Scientist: What surface does this minibinder cover on its target, a DUF192 domain-containing protein from Bacteria candidate phyla?

The target sequence is: MRGGEAVNKLLPYIFLLCLFLSCKEKKTLIYVGGIPLQIQVADSPGERERGLSGRKKIDGGMLFVFEEEGIHPFWMKDTYIPLSIAFIDRDGVIVSIRHMEPLYENRLYVPPKPILYTLEVEMGWYEKNGVNVGDSVTVRR

The 67-residue starting binder is: GALPQEEPRIIRARADGRRYTLYRIVSKEGRLFLVIRLVDGPPENDVTLVLSEDEYRRVVAQFEILD

Co-folded model of the target and the binder:
């Protein structure tokens, strides 16, 4: 039987701690060419460097957010999941989509022009959902 | 994942007179990449070279730096 007075007094602190730990995996809902997608956010240097490396399965995708628009190269070191990447300008417009083979460290994916975001998803996801260069990525419909 | 950003250079190749953008990218572990793209060219046509520092200097010496 659980539920003592001590357990009830700890629930707010346990709940807050759980919320704090959950917030470290910054998930958000975005719309990609109008298609809803729940993704993780990588907005710190360490998170962006790690990306989806070491993972055996993808949960929606990962949105990379940079502090400044620029040429931000990508690679697939230690990344087992076949991915597609969208390079996205400051206006949220997809400017390039590339397929990225697992584990190949000798290939770099350099955007065609300065970008502020990238979105990594399972390989083939953009085609399957009719998403093309010129489509927008937004937090609103 | 993402690699560190460096300012690209715009160059002219002595061999064909055409303008290219050079991206020098060094991984956290010190691995050096040189990515060469024809100005206004598609990224799919990029040439990527994995080089030592000495090799990098020799390759770059084939170009006239414009910026």
């Amino acid at each position: 039987m659980r539920g003592g007075e001590a357990v009830n007094k700890l629930l707010p602190y346990i709940f807050l701690l759980c919320l704090f730990l959950s917030c470290k995996e910054k998930k958000t809902l975005i719309y990609v060419g109008g298609i809803p997608l729940q993704i993780q956010v990588a907005d710190s240097p360490g998170e962006r460097e790690r990306g989806l490396s070491g993972r055996k399965k993808i949960d929606g995708g990962m949105l990379f957010v940079f502090e400044e628009e620029g040429i931000h190269p990508f690679w697939m070191k230690d990344t087992y999941i076949p991915l597609s990447i969208a390079f996205i300008d400051r206006d949220g417009v997809i400017v390039s989509i590339r397929h990225m083979e697992p584990l190949y460290e000798n290939r770099l994916y350099v955007p065609p022009k300065p970008i502020l975001y990238t979105l990594e998803v399972e390989m083939g996801w953009y085609e399957k959902n009719g998403v093309n260069v010129g489509d927008s990525v937004t937090v609103r419909r | 994942g993402a690699l560190p950003q460096e300012e690209p250079r715009i160059i002219r190749a002595r061999a064909d007179g055409r303008r290219y953008t050079l991206y020098r990218i060094v991984s956290k572990e010190g691995r050096l990449f040189l990515v060469i793209r024809l100005v206004d060219g598609p990224p799919e046509n990029d040439v990527t070279l994995v080089l030592s520092e000495d090799e990098y200097r020799r390759v770059v010496a084939q170009f006239e730096i414009l910026d």

Colleague: It covers a largely hydrophobic patch of loops with charged edges. The binder's N-terminal loop forms backbone hydrogen bonds with target Arg48, Pro73 and Trp75, while its sheet lies across target Ile71, Pro73, Trp75, Leu108 and Val110. All structures and binding outcomes here are computed, with no experiments behind them.

Scientist: With that as the baseline, what does Gln5Trp/Arg31His/Phe33Gln do?

Colleague: Predicted binding is greatly reduced. In the baseline, loop residue Gln5 hydrogen-bonds to target His72, and on strand 3, Arg31 pairs with target Glu105 while Phe33 rests against target Trp75, Asn106 and Leu108. The new design cannot be placed reliably, and no single mutation can be blamed.

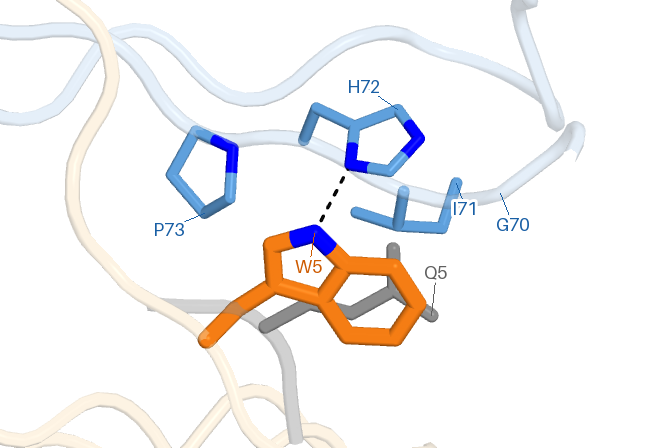
Gln5Trp, with the old side chain gray, the new one orange, and target Gly70, Ile71, His72 and Pro73 blue. Here and below, any dashes link polar atoms that lie close in one sampled model; only those that persist from model to model count as bonds in the text.

Scientist: And Phe33Leu alone?

Colleague: It is predicted to bind much worse. Leucine is still hydrophobic, yet no dependable binding arrangement emerges. That suggests the surface around target Trp75 and Leu108 needs the broad, flat ring.

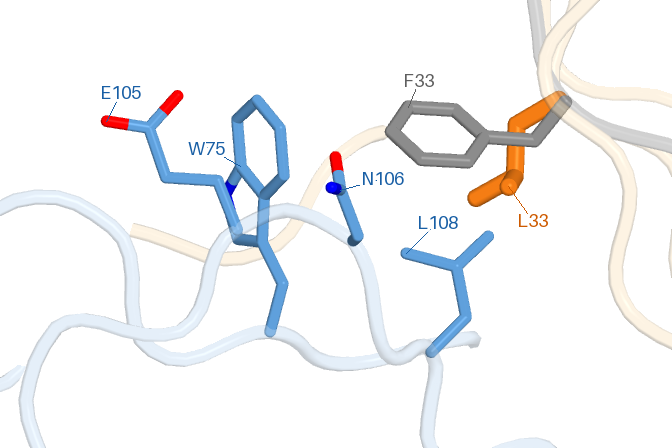
Phe33Leu laid onto the earlier pose, beside target Trp75, Glu105, Asn106 and Leu108.

Scientist: What about Ala2Tyr/Pro4Asn/Arg31Lys?

Colleague: Computed binding goes down sharply. In the N-terminal loop, Ala2 nestles against target Arg48, Phe66 and Phe74, whereas tyrosine trades Phe74 for His72. Asn4 loses proline's faint contact with target Pro73. Lys31 keeps the hydrogen bond to target Asn106 but loses the Glu105 salt bridge. Any of these could contribute.

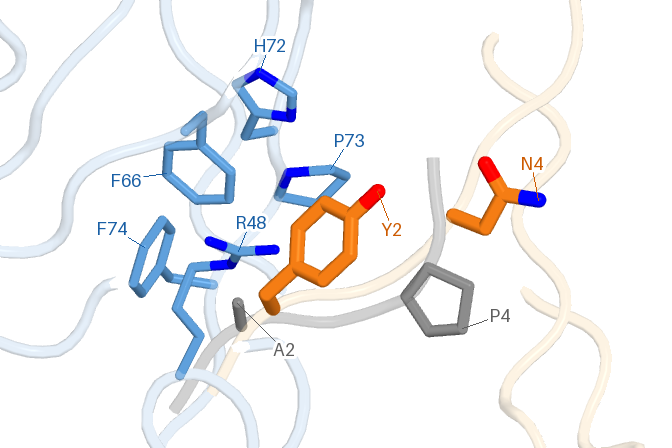
Ala2Tyr/Pro4Asn with target Arg48, Phe66, His72, Pro73 and Phe74.

Scientist: How does Arg31His fare by itself?

Colleague: Predicted affinity decreases. Histidine touches target Trp75, but the salt bridge to Glu105 becomes a hydrogen bond and the link to Asn106 disappears. A long, positive side chain probably serves this polar edge better than a short, mostly neutral one.

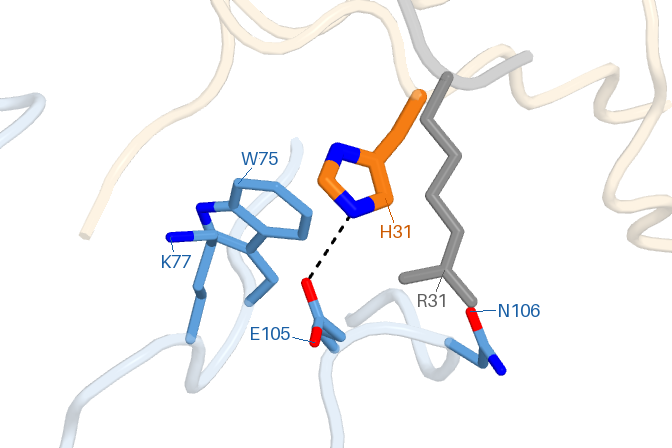
Arg31His with target Trp75, Lys77, Glu105 and Asn106.

Scientist: What happens with Tyr23Phe/Pro43Val/Asp67Asn?

Colleague: Predicted binding is improved, and this design becomes the baseline. On strand 2, Phe23 retains tyrosine's contacts with target Ile71 and Val110. Loop residue Val43 keeps proline's contact with target Pro112 and adds Arg98. Position 67 has no lasting contact either way. The added packing may help, but the three mutations' effects cannot be separated.

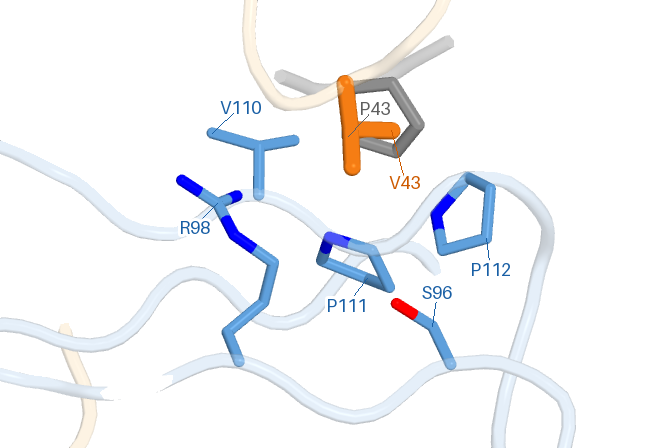
Pro43Val near target Ser96, Arg98, Val110, Pro111 and Pro112.

Scientist: From there, what does Phe23Leu do?

Colleague: The design is far less likely to bind, by the model. Leucine loses target Ile71 and Val110, the binder shifts, and its Ile25 leaves target Pro73 and Leu108. Leucine may be too short to hold this side of the sheet in place.

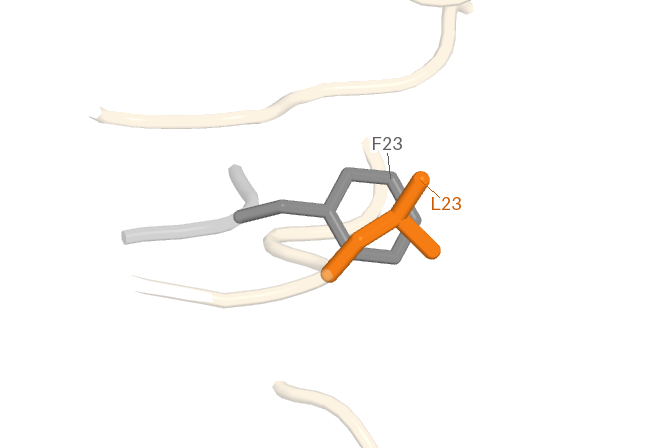
Phe23Leu, with the old binder laid onto the new pose and no target residue near enough to draw.

Scientist: And Ile25Leu, on the same strand?

Colleague: Predicted affinity decreases steeply. Both side chains touch target Pro73 and Leu108, so the contacts do not explain it. Isoleucine's branching near the backbone generally suits strands, which might matter here.

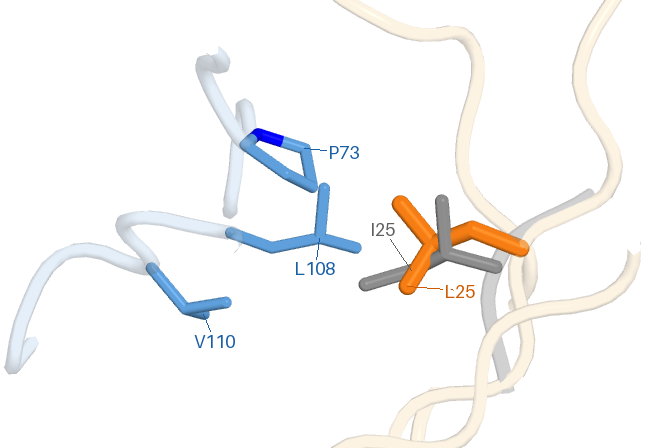
Ile25Leu with target Pro73, Leu108 and Val110.

Scientist: What about Val43Leu?

Colleague: Computed binding goes down. Leucine meets the same target residues, Arg98 and Pro112, so its extra length gains no new partner. The cause of the decline is unclear.

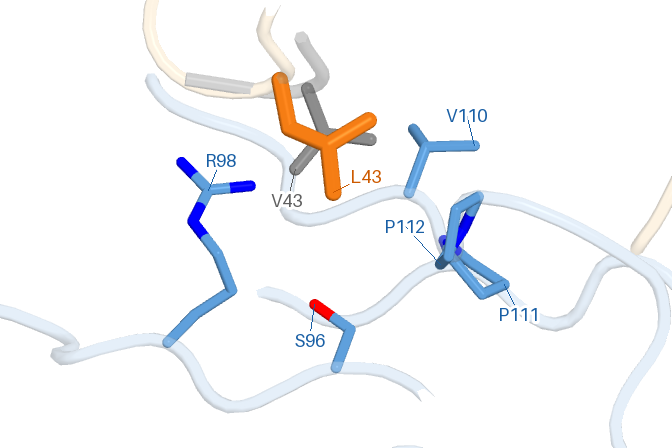
Val43Leu near target Ser96, Arg98, Val110, Pro111 and Pro112.

Scientist: How does Ala2Gln compare?

Colleague: It is predicted to bind worse. Glutamine preserves the backbone hydrogen bond to target Arg48 and the packing with Arg48, Phe66 and Phe74, but binder Gln5 loses its hydrogen bond to target His72. A larger, polar residue in this partly aromatic niche may disturb the loop.

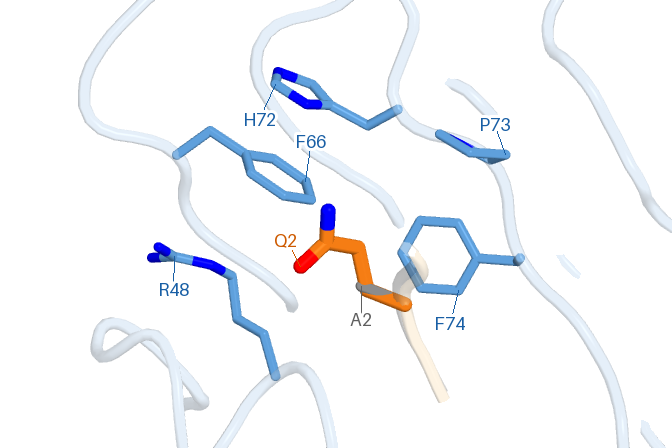
Ala2Gln with target Arg48, Phe66, His72, Pro73 and Phe74.

Scientist: What comes of Phe23Arg?

Colleague: Predicted binding is essentially unchanged, and the baseline keeps phenylalanine. Arginine loses target Val110 but still reaches Ile71. Tyrosine and phenylalanine also reach Ile71 while leucine does not, so length may matter more here than aromaticity.

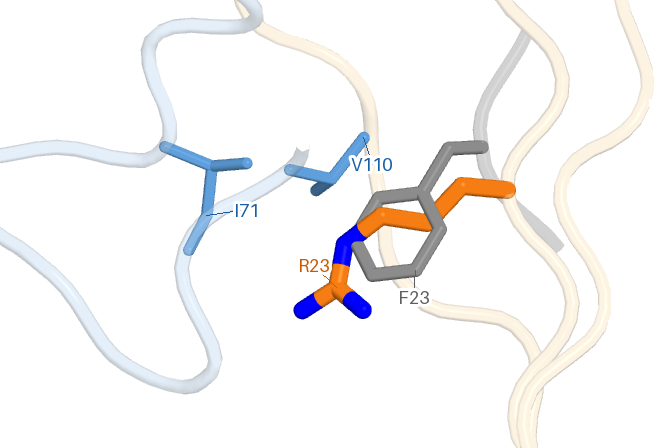
Phe23Arg with target Ile71 and Val110.

Scientist: And Ala2Phe/Glu29Gln/Phe33Glu?

Colleague: Computed binding goes down a long way, and the model finds no trustworthy placement. The mutations add bulk beside target Phe66 and Phe74, remove the charge that pairs loop residue Glu29 with target Lys77, and put an acid where a ring meets target Trp75 and Leu108. Each is a plausible cost.

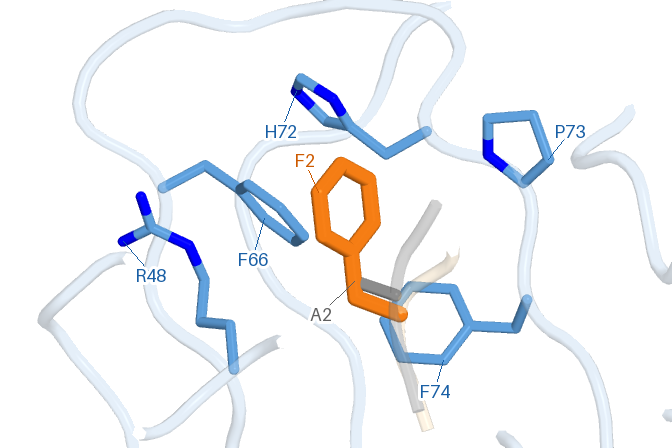
Ala2Phe with target Arg48, Phe66, His72, Pro73 and Phe74.

Scientist: What does Val35Ile do on strand 3?

Colleague: Predicted binding is reduced. Isoleucine keeps valine's contacts with target Leu108 and Val110, while binder Thr48 loses touch with target Arg107. Perhaps the additional carbon crowds a close fit, though the contacts do not settle that.

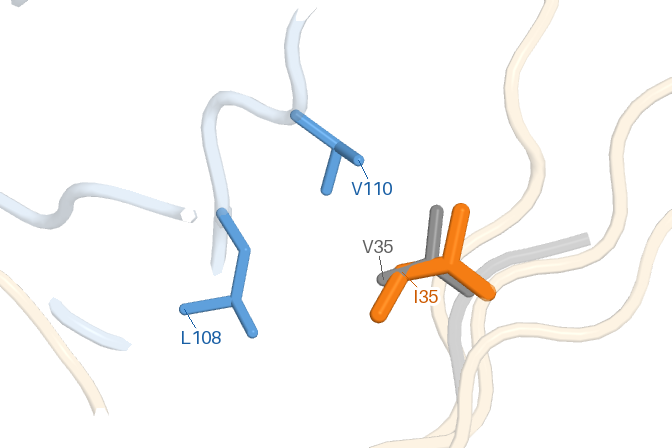
Val35Ile with target Leu108 and Val110.

Scientist: How about Leu3Lys/Phe23Leu/Glu29Gln?

Colleague: By the model, this design is much less likely to bind, and its position on the target is uncertain. In the baseline, loop residue Leu3 lies against target Pro73, Trp75 and Leu108, a nonpolar setting that probably disfavors lysine. However, Phe23Leu is very damaging alone, so the cost of the other mutations is unknown.

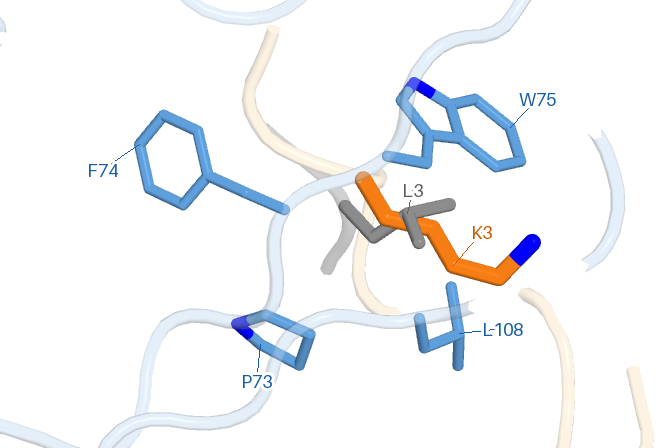
Leu3Lys with target Pro73, Phe74, Trp75 and Leu108.

Scientist: What happens with Gln5Tyr?

Colleague: Predicted affinity increases, and the mutation joins the baseline. Tyrosine keeps glutamine's hydrogen bond to the backbone of target Ile71. It gives up the one to His72, but spreads over target Gly70, Ile71, His72 and Pro73. The ring's wider coverage of this loop likely explains the gain.

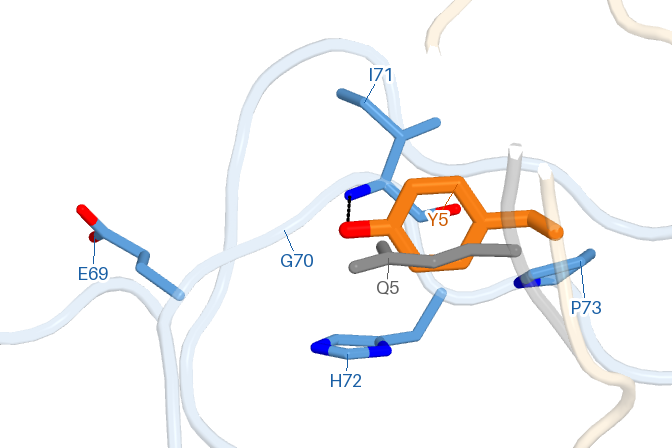
Gln5Tyr with target Glu69, Gly70, Ile71, His72 and Pro73.

Scientist: And Arg19Glu?

Colleague: Computed binding stays about level, so the baseline retains arginine. Neither residue at this strand 2 position makes sustained contact with the target, which probably explains why reversing the charge matters little, despite some rearranged contacts elsewhere.

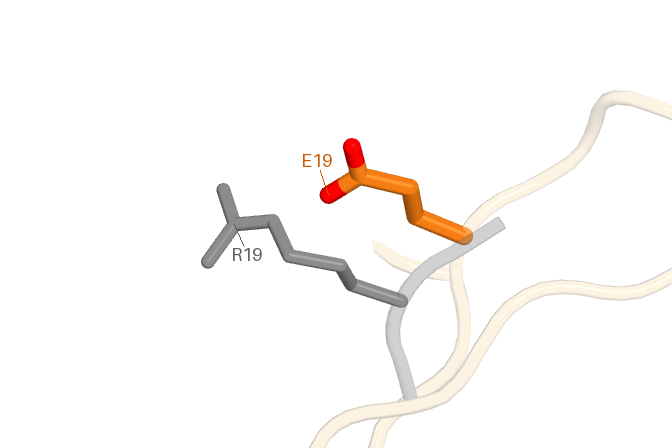
Arg19Glu, with no target residue near enough to draw.

Scientist: What does Pro8Leu do?

Colleague: It is predicted to bind better and is carried into the baseline. Proline on strand 1 has no persistent partner, whereas leucine reaches target Ile71 and Pro73. Binder Tyr5 gives up packing against target Gly70 and Ile71, but binder Gly1 gains a hydrogen bond to target Glu120, and binder Pro4 meets target Glu49 and Trp75. Both the new hydrophobic contact and the resettled N-terminus may help.

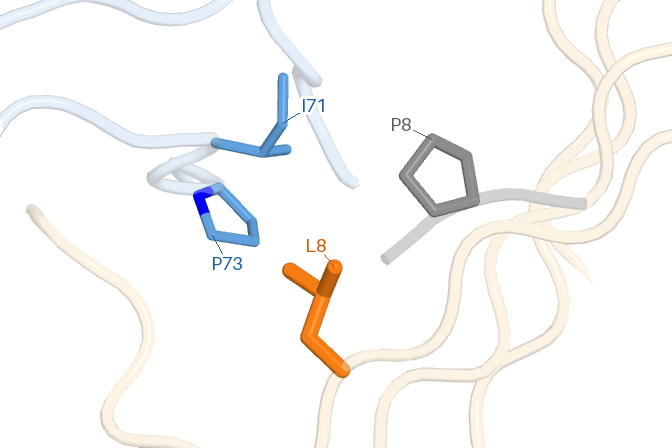
Pro8Leu beside target Ile71 and Pro73, with the old binder laid onto the new pose.

Scientist: How does Val50His fare?

Colleague: Predicted affinity is about the same, and valine stays. On strand 4, valine rests against target Asn106, which histidine only grazes. That contact appears to contribute little.

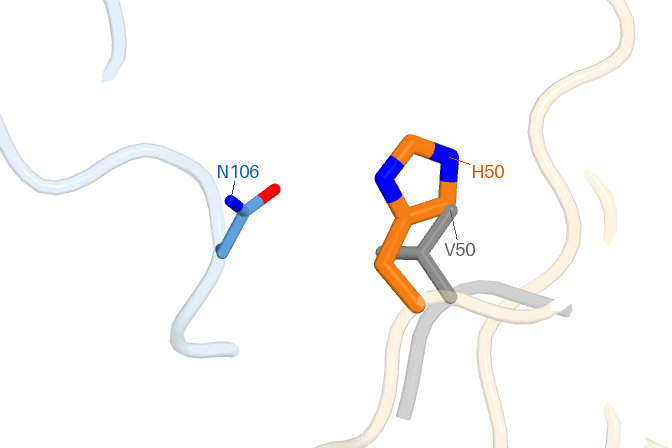
Val50His beside target Asn106.

Scientist: Which design is best overall?

Colleague: The one carrying Gln5Tyr/Pro8Leu/Tyr23Phe/Pro43Val/Asp67Asn. It is predicted to bind far better than the start, with a confidently modelled interface.

Its sequence is: GALPYEELRIIRARADGRRYTLFRIVSKEGRLFLVIRLVDGPVENDVTLVLSEDEYRRVVAQFEILN

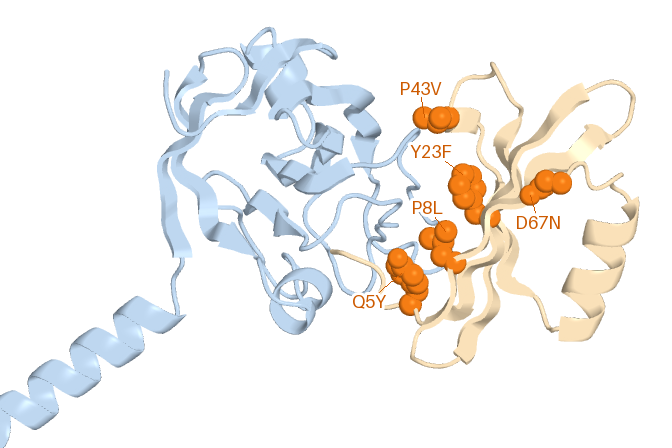
The whole final complex, with the target pale blue, the binder pale orange, and side chains that differ from the start as orange spheres.

Scientist: So what does this target want from a binder?

Colleague: The predictions favor closely fitted hydrophobic cover over target Ile71, Pro73, Trp75, Leu108 and Val110. On the binder's sheet, that means leucine at 8, an aromatic ring at 33, beta-branched isoleucine at 25 and valine at 35, and a side chain at 23 long enough to reach target Ile71.

In the N-terminal loop, they favor keeping the backbone hydrogen bonds, with a small alanine at 2, tyrosine at 5 and probably a nonpolar residue at 3. At the edges, they prefer arginine at 31, paired with target Glu105, and valine over leucine at 43.

They argue against enlarging position 2, losing the salt bridge at 31, and treating hydrophobic residues as interchangeable. Leucine improves predicted binding at 8, where it adds contact, yet sharply reduces it at 23, 25 and 33, where reach and shape seem to matter.